# Editing a nanobody against a DUF2283 protein

The target is a DUF2283 domain-containing protein from the Thermococcaceae, a family of heat-loving archaea. The site spans several strands and their neighboring loops, where hydrophobic side chains lie among acidic ones. Nothing here was measured: both the structures and the outcomes are computed predictions.

Target: MERSVRGIQPIDYDPVGDSLFVSVPNRKYEYSIMVGDDLILDFGRIPPGEKQTIVGFELLNASEKFGIDRHLLKNIRRLHAEITIDEKTVKLKLSLVISHRRKERERSKVLEVANLGVPPMVSSINI

Starting binder, a 113-residue nanobody: DVQLVESGGGLVQPGGSLRLSCAASESLLNLFRVAWYRQGPGEQRELVAVIYVNGKTGYADSVKGRFTISRDNAKNMVYLLMSNLRPEDTAVYYCNRRNYDPWGQGTQVTVSS

Co-folded model of the target and the binder:
Amino acid sequence: MERSVRGIQPIDYDPVGDSLFVSVPNRKYEYSIMVGDDLILDFGRIPPGEKQTIVGFELLNASEKFGIDRHLLKNIRRLHAEITIDEKTVKLKLSLVISHRRKERERSKVLEVANLGVPPMVSSINI
Amino acid sequence: DVQLVESGGGLVQPGGSLRLSCAASESLLNLFRVAWYRQGPGEQRELVAVIYVNGKTGYADSVKGRFTISRDNAKNMVYLLMSNLRPEDTAVYYCNRRNYDPWGQGTQVTVSS
């Protein structure tokens, strides 16, 4: 077996790609679906539960969507995401708490895109 | 279980070029993000370039204008074309999705006279 540390940071902002990656701790990843141009939803299971659910996501162009500098996105302290999928739309409501110079700032963004085949569901992620 | 195998490294003179290859064990259409990382002696691993399934790319500032990441879905290959190489580009280069997979062996690039 290769000698590598398997670790998934629950909140991982990548300034090179300007992407915000969010992963539920202890999840078992199964597959992803790209929704629109900027959102990748990750599906899987969260033990001990066996029901398939959303276990993470990756949001592209994150600095542009929130209107803040990339270096600030490296300092996310907490994150709340609500994902609502109905027959016509996928809606992501994302709230970030960012620490800068000992101050916390909250920023929120709603992304709504057409649903082209993801089964309806509601999910939330708190990190 | 996805395997990504790096190849194409070697010894090259400053100003030279190399193309690194990343072979995937399954269809790239299922790999929404593939990135190249590098780790020099005594350094932490750093992200160098990233490509997404929709063709969007990103580059570290240190390599912008010199490196190009690309993908060939028919061959299940991701490439890193490195041009105008400098001694500071000397490192082991890895491809990975974003810590979902174990790190591979990497491929050594050495830029030296």

Numbering is sequential along each chain, with no antibody scheme applied. Each step edits the parent sequence, meaning the best design so far.

At the outset, binder Phe32 in CDR1 covers target Ser32, Ile33, Met34 and Ile40, while binder Arg33 forms salt bridges with target Asp14 and Glu58. CDR2 and CDR3 supply most of the remaining contacts.

## Step 1: Y52T+Y59K

The Y52T+Y59K variant is predicted to bind far less tightly than the parent sequence, which stays. In CDR2, Tyr52 hydrogen-bonds to target Ser19 and Glu58 and rests against Leu60, whereas binder Tyr59 only grazes target Val16. Threonine may be too short to replace Tyr52, but the variant has no reliable pose to check.

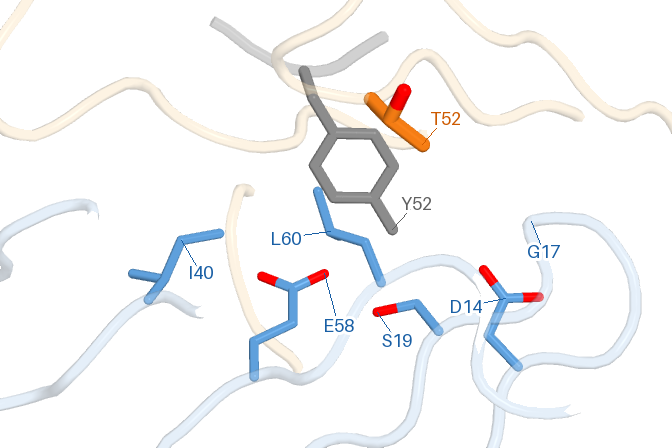
Y52T near target Ser19, Glu58 and Leu60, with the old side chain gray, the new one orange and target residues blue. Here and below, any dashes link polar atoms that lie close in one sampled model; the text follows the consensus of the predictions, so the two can differ.

## Step 2: V53S+R98M+Y100K

Set against the parent sequence, V53S+R98M+Y100K shows far inferior modelled binding. In the parent's CDR3, Arg98 pairs with target Asp12, Asp14 and Glu58, and Tyr100 lies against target Phe21 and Tyr29. Binder Val53 is peripheral. Methionine cannot form those salt bridges, a plausible cost, though no dependable complex emerges.

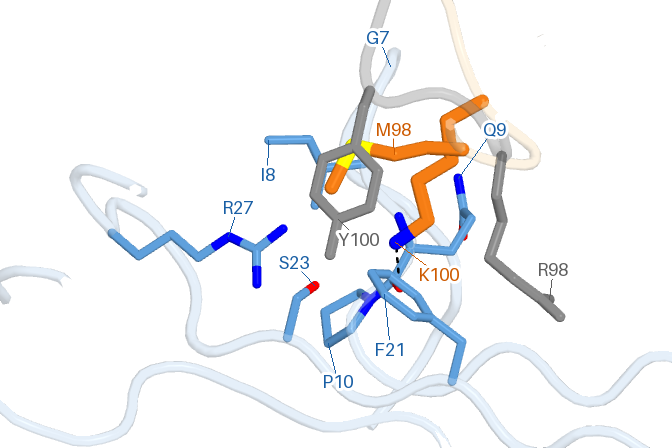
R98M and Y100K near target Ile8, Phe21, Ser23 and Arg27.

## Step 3: F32L+N54R+R98V

Predicted binding after F32L+N54R+R98V is worse than that of the parent sequence. The binder moves, and its Arg54 gains a salt bridge to target Asp37. However, binder Leu32 misses target Met34, Val98 holds no lasting contact, and Arg33 separates from target Asp14. The losses seem to outweigh the new charge pair.

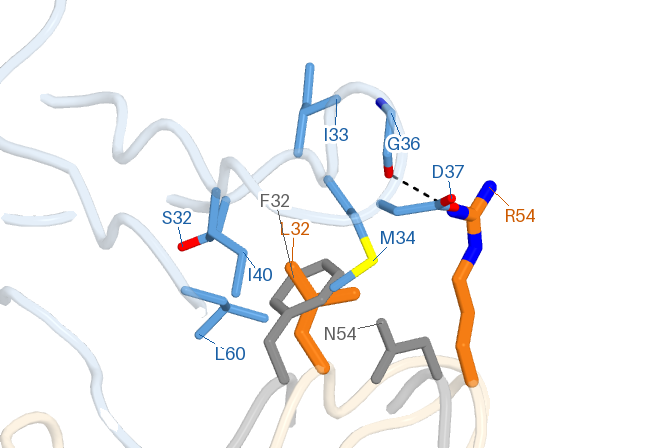
F32L and N54R near target Met34, Asp37 and Ile40.

## Step 4: V53L+N99D

The V53L+N99D variant is predicted to bind more strongly and becomes the parent sequence. Leu53 gives up valine's faint touch on target Met34. In CDR3, Asp99 makes a backbone hydrogen bond with target Ser4, though it sits near the like-charged Asp12. The binder resettles, bringing its Val50 onto target Val16 and its Tyr100 onto target Ile8, which may explain the gain.

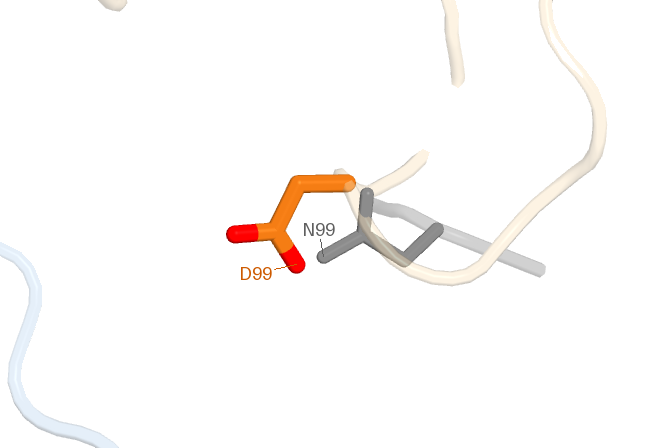
N99D, with the old binder laid onto the new pose and no target residue close enough to draw.

## Step 5: Y52W+Y59R+P102D

Given Y52W+Y59R+P102D, computed binding drops, so the parent sequence stands. Binder Trp52 lies against target Gly17, Ser19, Glu58 and Leu60 but loses tyrosine's hydrogen bond to Ser19. Binder positions 59 and 102 contribute little before or after. The new packing on target Val16 and Ile8 also disappears, apparently uncompensated by a salt bridge from binder Asp99 to target Arg27.

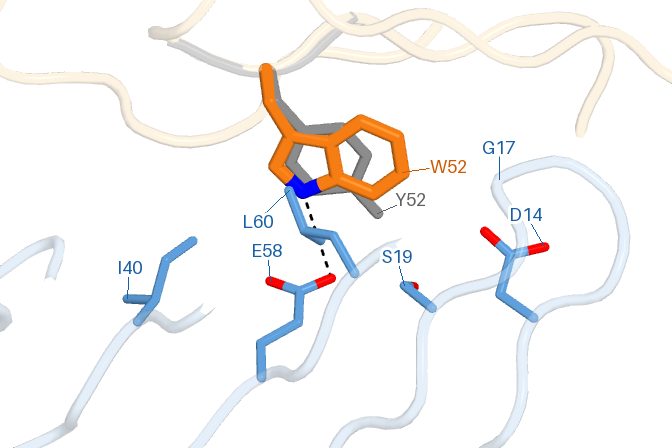
Y52W among target Gly17, Ser19, Glu58 and Leu60.

## Step 6: F32L+G58A+Y100H

The F32L+G58A+Y100H variant is expected to bind less tightly than the parent sequence. Binder Leu32 still covers its hydrophobic patch, and Ala58 remains marginal. His100 keeps target Phe21 but trades Ile8 for a hydrogen bond to Arg27. Binder Tyr52 again loses its bond to target Ser19, so some of the cost may arise away from the edits.

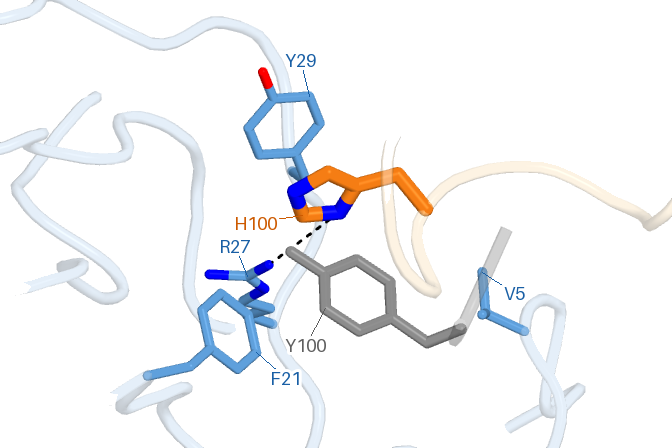
Y100H near target Phe21, Arg27 and Tyr29, with the old binder laid onto the new pose.

## Step 7: N54H+G58R+P102Y

Compared with the parent sequence, N54H+G58R+P102Y has far inferior predicted binding. Binder Arg58 reaches target Glu58, but His54 loses asparagine's hydrogen bond to the target Asp37 backbone, and Tyr102 finds no partner. The binder shifts off target Val16, and its Arg33 swaps target Asp14 for Asp42. The added salt bridge seems a poor trade for the original seating.

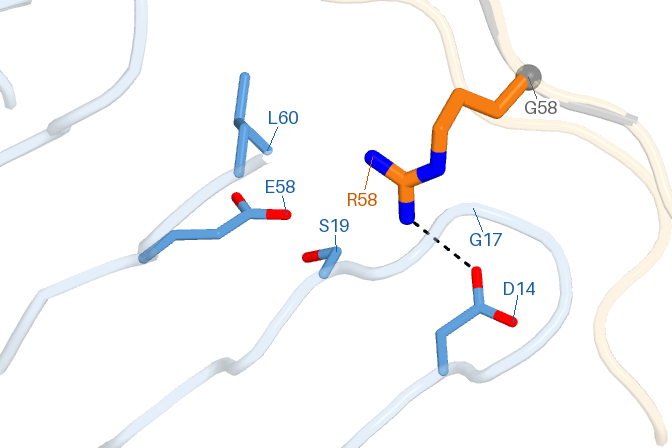
G58R near target Asp14 and Glu58, with the old binder laid onto the new pose.

## Step 8: F32P+T57I+Y100E

Modelled binding after F32P+T57I+Y100E is far better, making this the new parent sequence. Binder Pro32 fits against target Ser32, Ile33, Met34 and Ile40. Position 57 stays out of contact, and Glu100 gives up tyrosine's packing, merely brushing target Ile8.

In the adjusted pose, binder Asn30 forms a backbone-to-backbone hydrogen bond with target Ser32. Binder Arg33 and Arg97 settle on target Phe21 and Tyr29 respectively, while Arg98 leaves target Glu58. Proline restricts backbone motion and may hold CDR1 against the strand, although no variant isolates its effect.

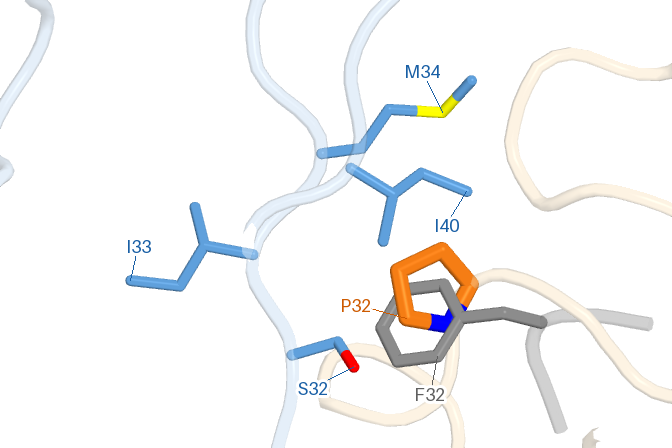
F32P against target Ser32, Ile33, Met34 and Ile40.

## Step 9: P32Y+D99Y+E100Y

The P32Y+D99Y+E100Y variant is expected to bind far less strongly, and the parent sequence is kept. Of proline's partners, Tyr32 retains only target Ser32. Binder Tyr99 makes glancing contacts, and Tyr100 returns to target Ile8. The displaced binder loses both Asn30's backbone bond and Arg97's salt bridge to target Asp42, suggesting that the added rings fit this arrangement poorly.

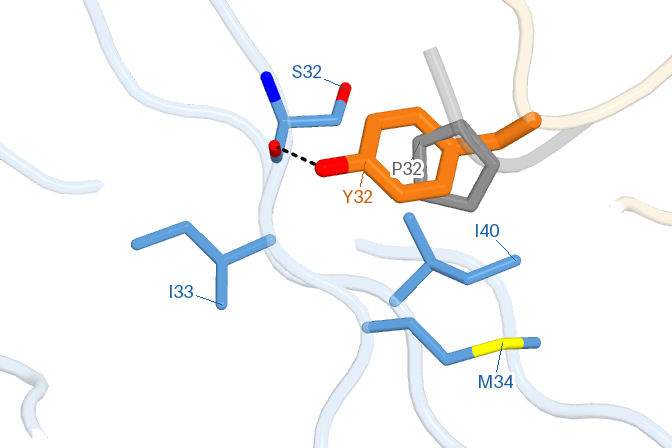
P32Y beside target Ser32, Ile33, Met34 and Ile40.

## Step 10: N30D+L53I+N54F

With N30D+L53I+N54F, predicted binding falls steeply. Binder Asp30 preserves the backbone bond, and Ile53 skims target Met34 as leucine does. Phe54 keeps contact with that methionine but cannot replace asparagine's hydrogen bond to the target Asp37 backbone. That loss may matter, yet the contacts hardly explain so large a drop.

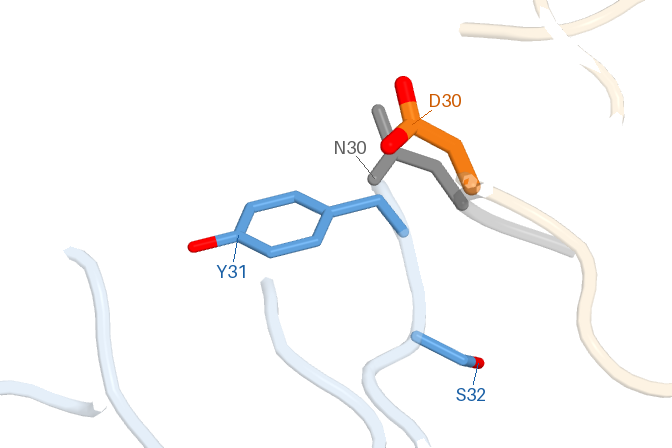
N30D beside target Tyr31 and Ser32.

## Step 11: R98Y+D101W

The R98Y+D101W variant is modelled as binding far less tightly than the parent sequence. Binder Tyr98 rests on target Phe21 as arginine does, while Trp101 loses aspartate's light contact with the target's N-terminal loop. The pose changes, breaking the links from binder Asn30 to target Ser32 and binder Arg97 to target Asp42. Extra bulk in CDR3 may be responsible.

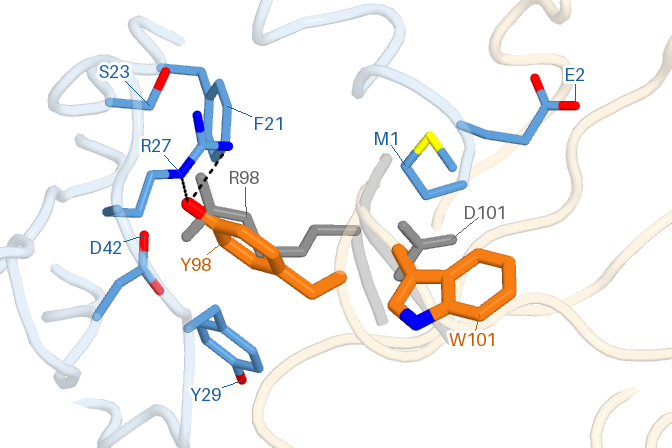
R98Y and D101W near target Phe21, Arg27 and Tyr29, with the old binder laid onto the new pose.

## Step 12: N30T+R97K+D101S

Next to the parent sequence, N30T+R97K+D101S is far inferior in computed binding. Binder Thr30 loses the backbone bond, and Ser101 makes no stable contact. Lys97 keeps the charge but holds neither target Tyr29 nor Asp42, which binder Arg98 now picks up. Arginine's flat guanidinium group may suit this ring-and-acid pairing better than lysine's amine.

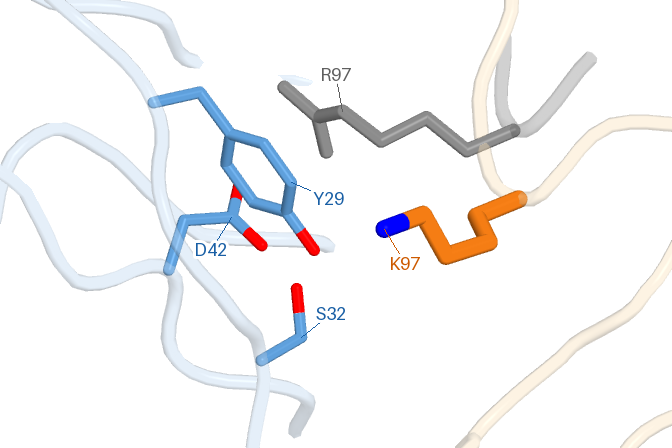
R97K near target Tyr29 and Asp42.

## Step 13: P32S+L53S+R98I

Expected binding after P32S+L53S+R98I is far worse than that of the parent sequence. The edits remove the proline on the target's hydrophobic patch, a marginal CDR2 leucine and the arginine on target Phe21. Serine offers little nonpolar surface, but without a trustworthy pose the cause remains open.

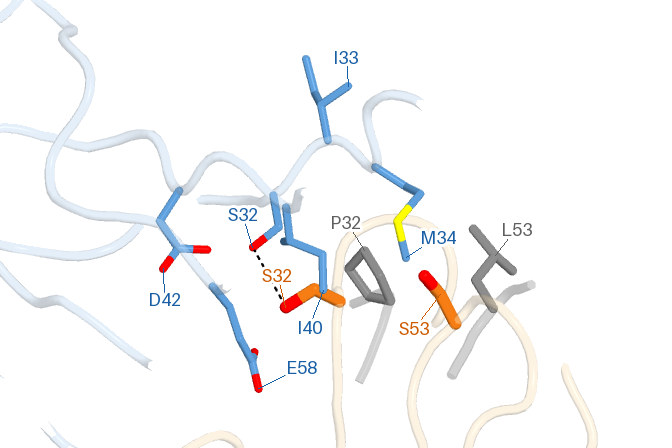
P32S and L53S near target Ile33, Met34 and Ile40.

## Step 14: Y52Q+L53F

The Y52Q+L53F variant is predicted to bind far less strongly than the parent sequence. Binder Phe53 gains packing on target Met34, Asp37, Ile40 and Leu60. Gln52 keeps target Ser19 and Leu60 but loses Glu58 and Ile40, and binder Asn30's backbone bond breaks. The neighboring ring apparently cannot make up for these losses.

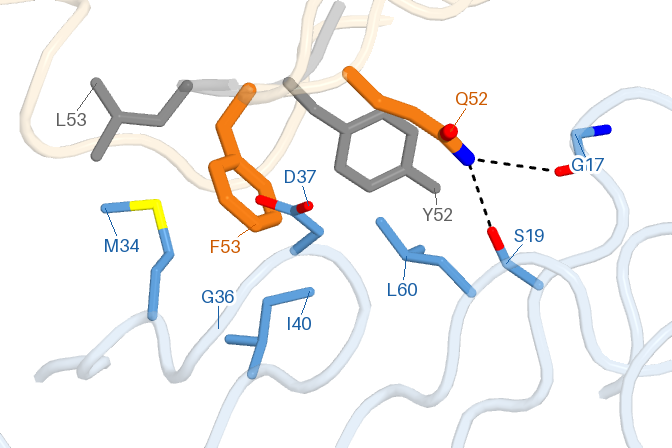
Y52Q and L53F near target Ser19, Met34, Ile40 and Leu60.

## Step 15: Y59F+D101P

Given Y59F+D101P, predicted binding rises, and both edits enter the parent sequence. Binder Phe59 grazes target Val16 just as tyrosine does. Pro101 turns a faint contact into packing against target Arg6 and Gly7, while binder Asn54 adds a hydrogen bond to target Asp37. Proline may steady CDR3 against the target loop, though the edits are not tested separately.

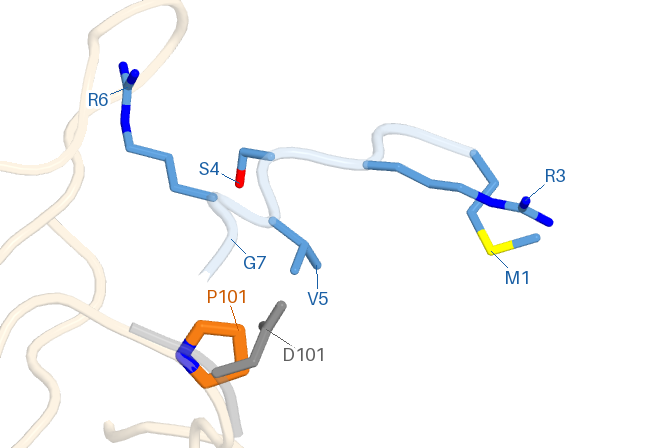
D101P beside target Arg6 and Gly7.

## Step 16: N30L+F59R+R97Y

The N30L+F59R+R97Y variant is predicted to bind far less tightly, leaving the parent sequence unchanged. Binder Leu30 loses target Tyr31 and the backbone bond to Ser32, while Arg59 stays peripheral. Tyr97 keeps target Tyr29 but cannot form the salt bridge to Asp42. As the pose shifts, binder Tyr52 and Asn54 also lose hydrogen bonds, so the damage appears widespread.

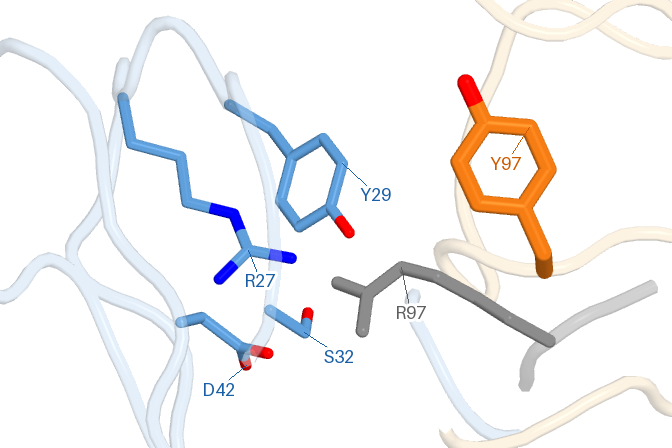
R97Y near target Arg27, Tyr29 and Asp42.

## What this target wants

The best design comes from step 15 and carries F32P+V53L+T57I+Y59F+N99D+Y100E+D101P. Its interface is modelled with confidence, and its predicted binding is far better than the starting binder's.

Final binder: DVQLVESGGGLVQPGGSLRLSCAASESLLNLPRVAWYRQGPGEQRELVAVIYLNGKIGFADSVKGRFTISRDNAKNMVYLLMSNLRPEDTAVYYCNRRDEPPWGQGTQVTVSS

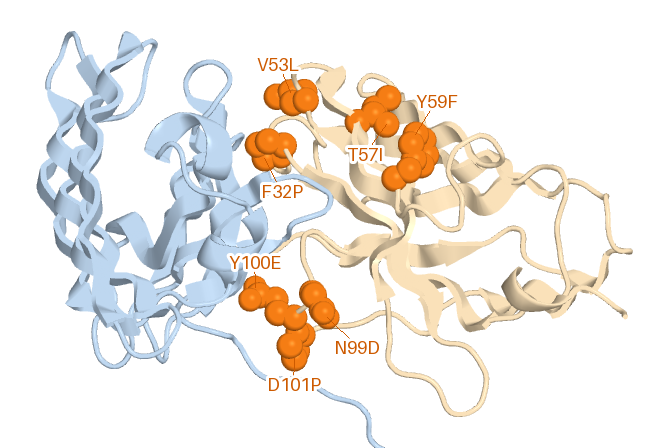
The final complex, with the target pale blue, the binder pale orange and side chains that differ from the start as orange spheres.

Since the edits come in groups, preferences at single positions are inferences. In CDR1, the predictions favor a compact, rigid Pro32 on the target's hydrophobic patch, Asn30 bonded to the backbone of target Ser32, and Arg33 pairing with target Asp14 and Glu58.

In CDR2, they favor Tyr52, whose ring packs while its hydroxyl reaches target Ser19 and Glu58, and a small, polar Asn54 beside target Asp37. Binder Lys56 hydrogen-bonds to target Gly17 and Asn61, and framework Arg45 and Leu47 meet target Ser4 and Val16.

In CDR3, they favor Arg97 on target Tyr29 and Asp42, and Arg98 on target Phe21 and Ser23. Both lie near target Arg27, whose positive charge is met by binder Glu100. Pro101 rests against the target's N-terminal loop.

The predictions argue against replacing binder Asn30, Tyr52, Asn54, Arg97 or Arg98, since every variant that does so fares worse. They also discourage adding large rings to CDR3, or gaining a salt bridge at the expense of contacts that already seat the binder.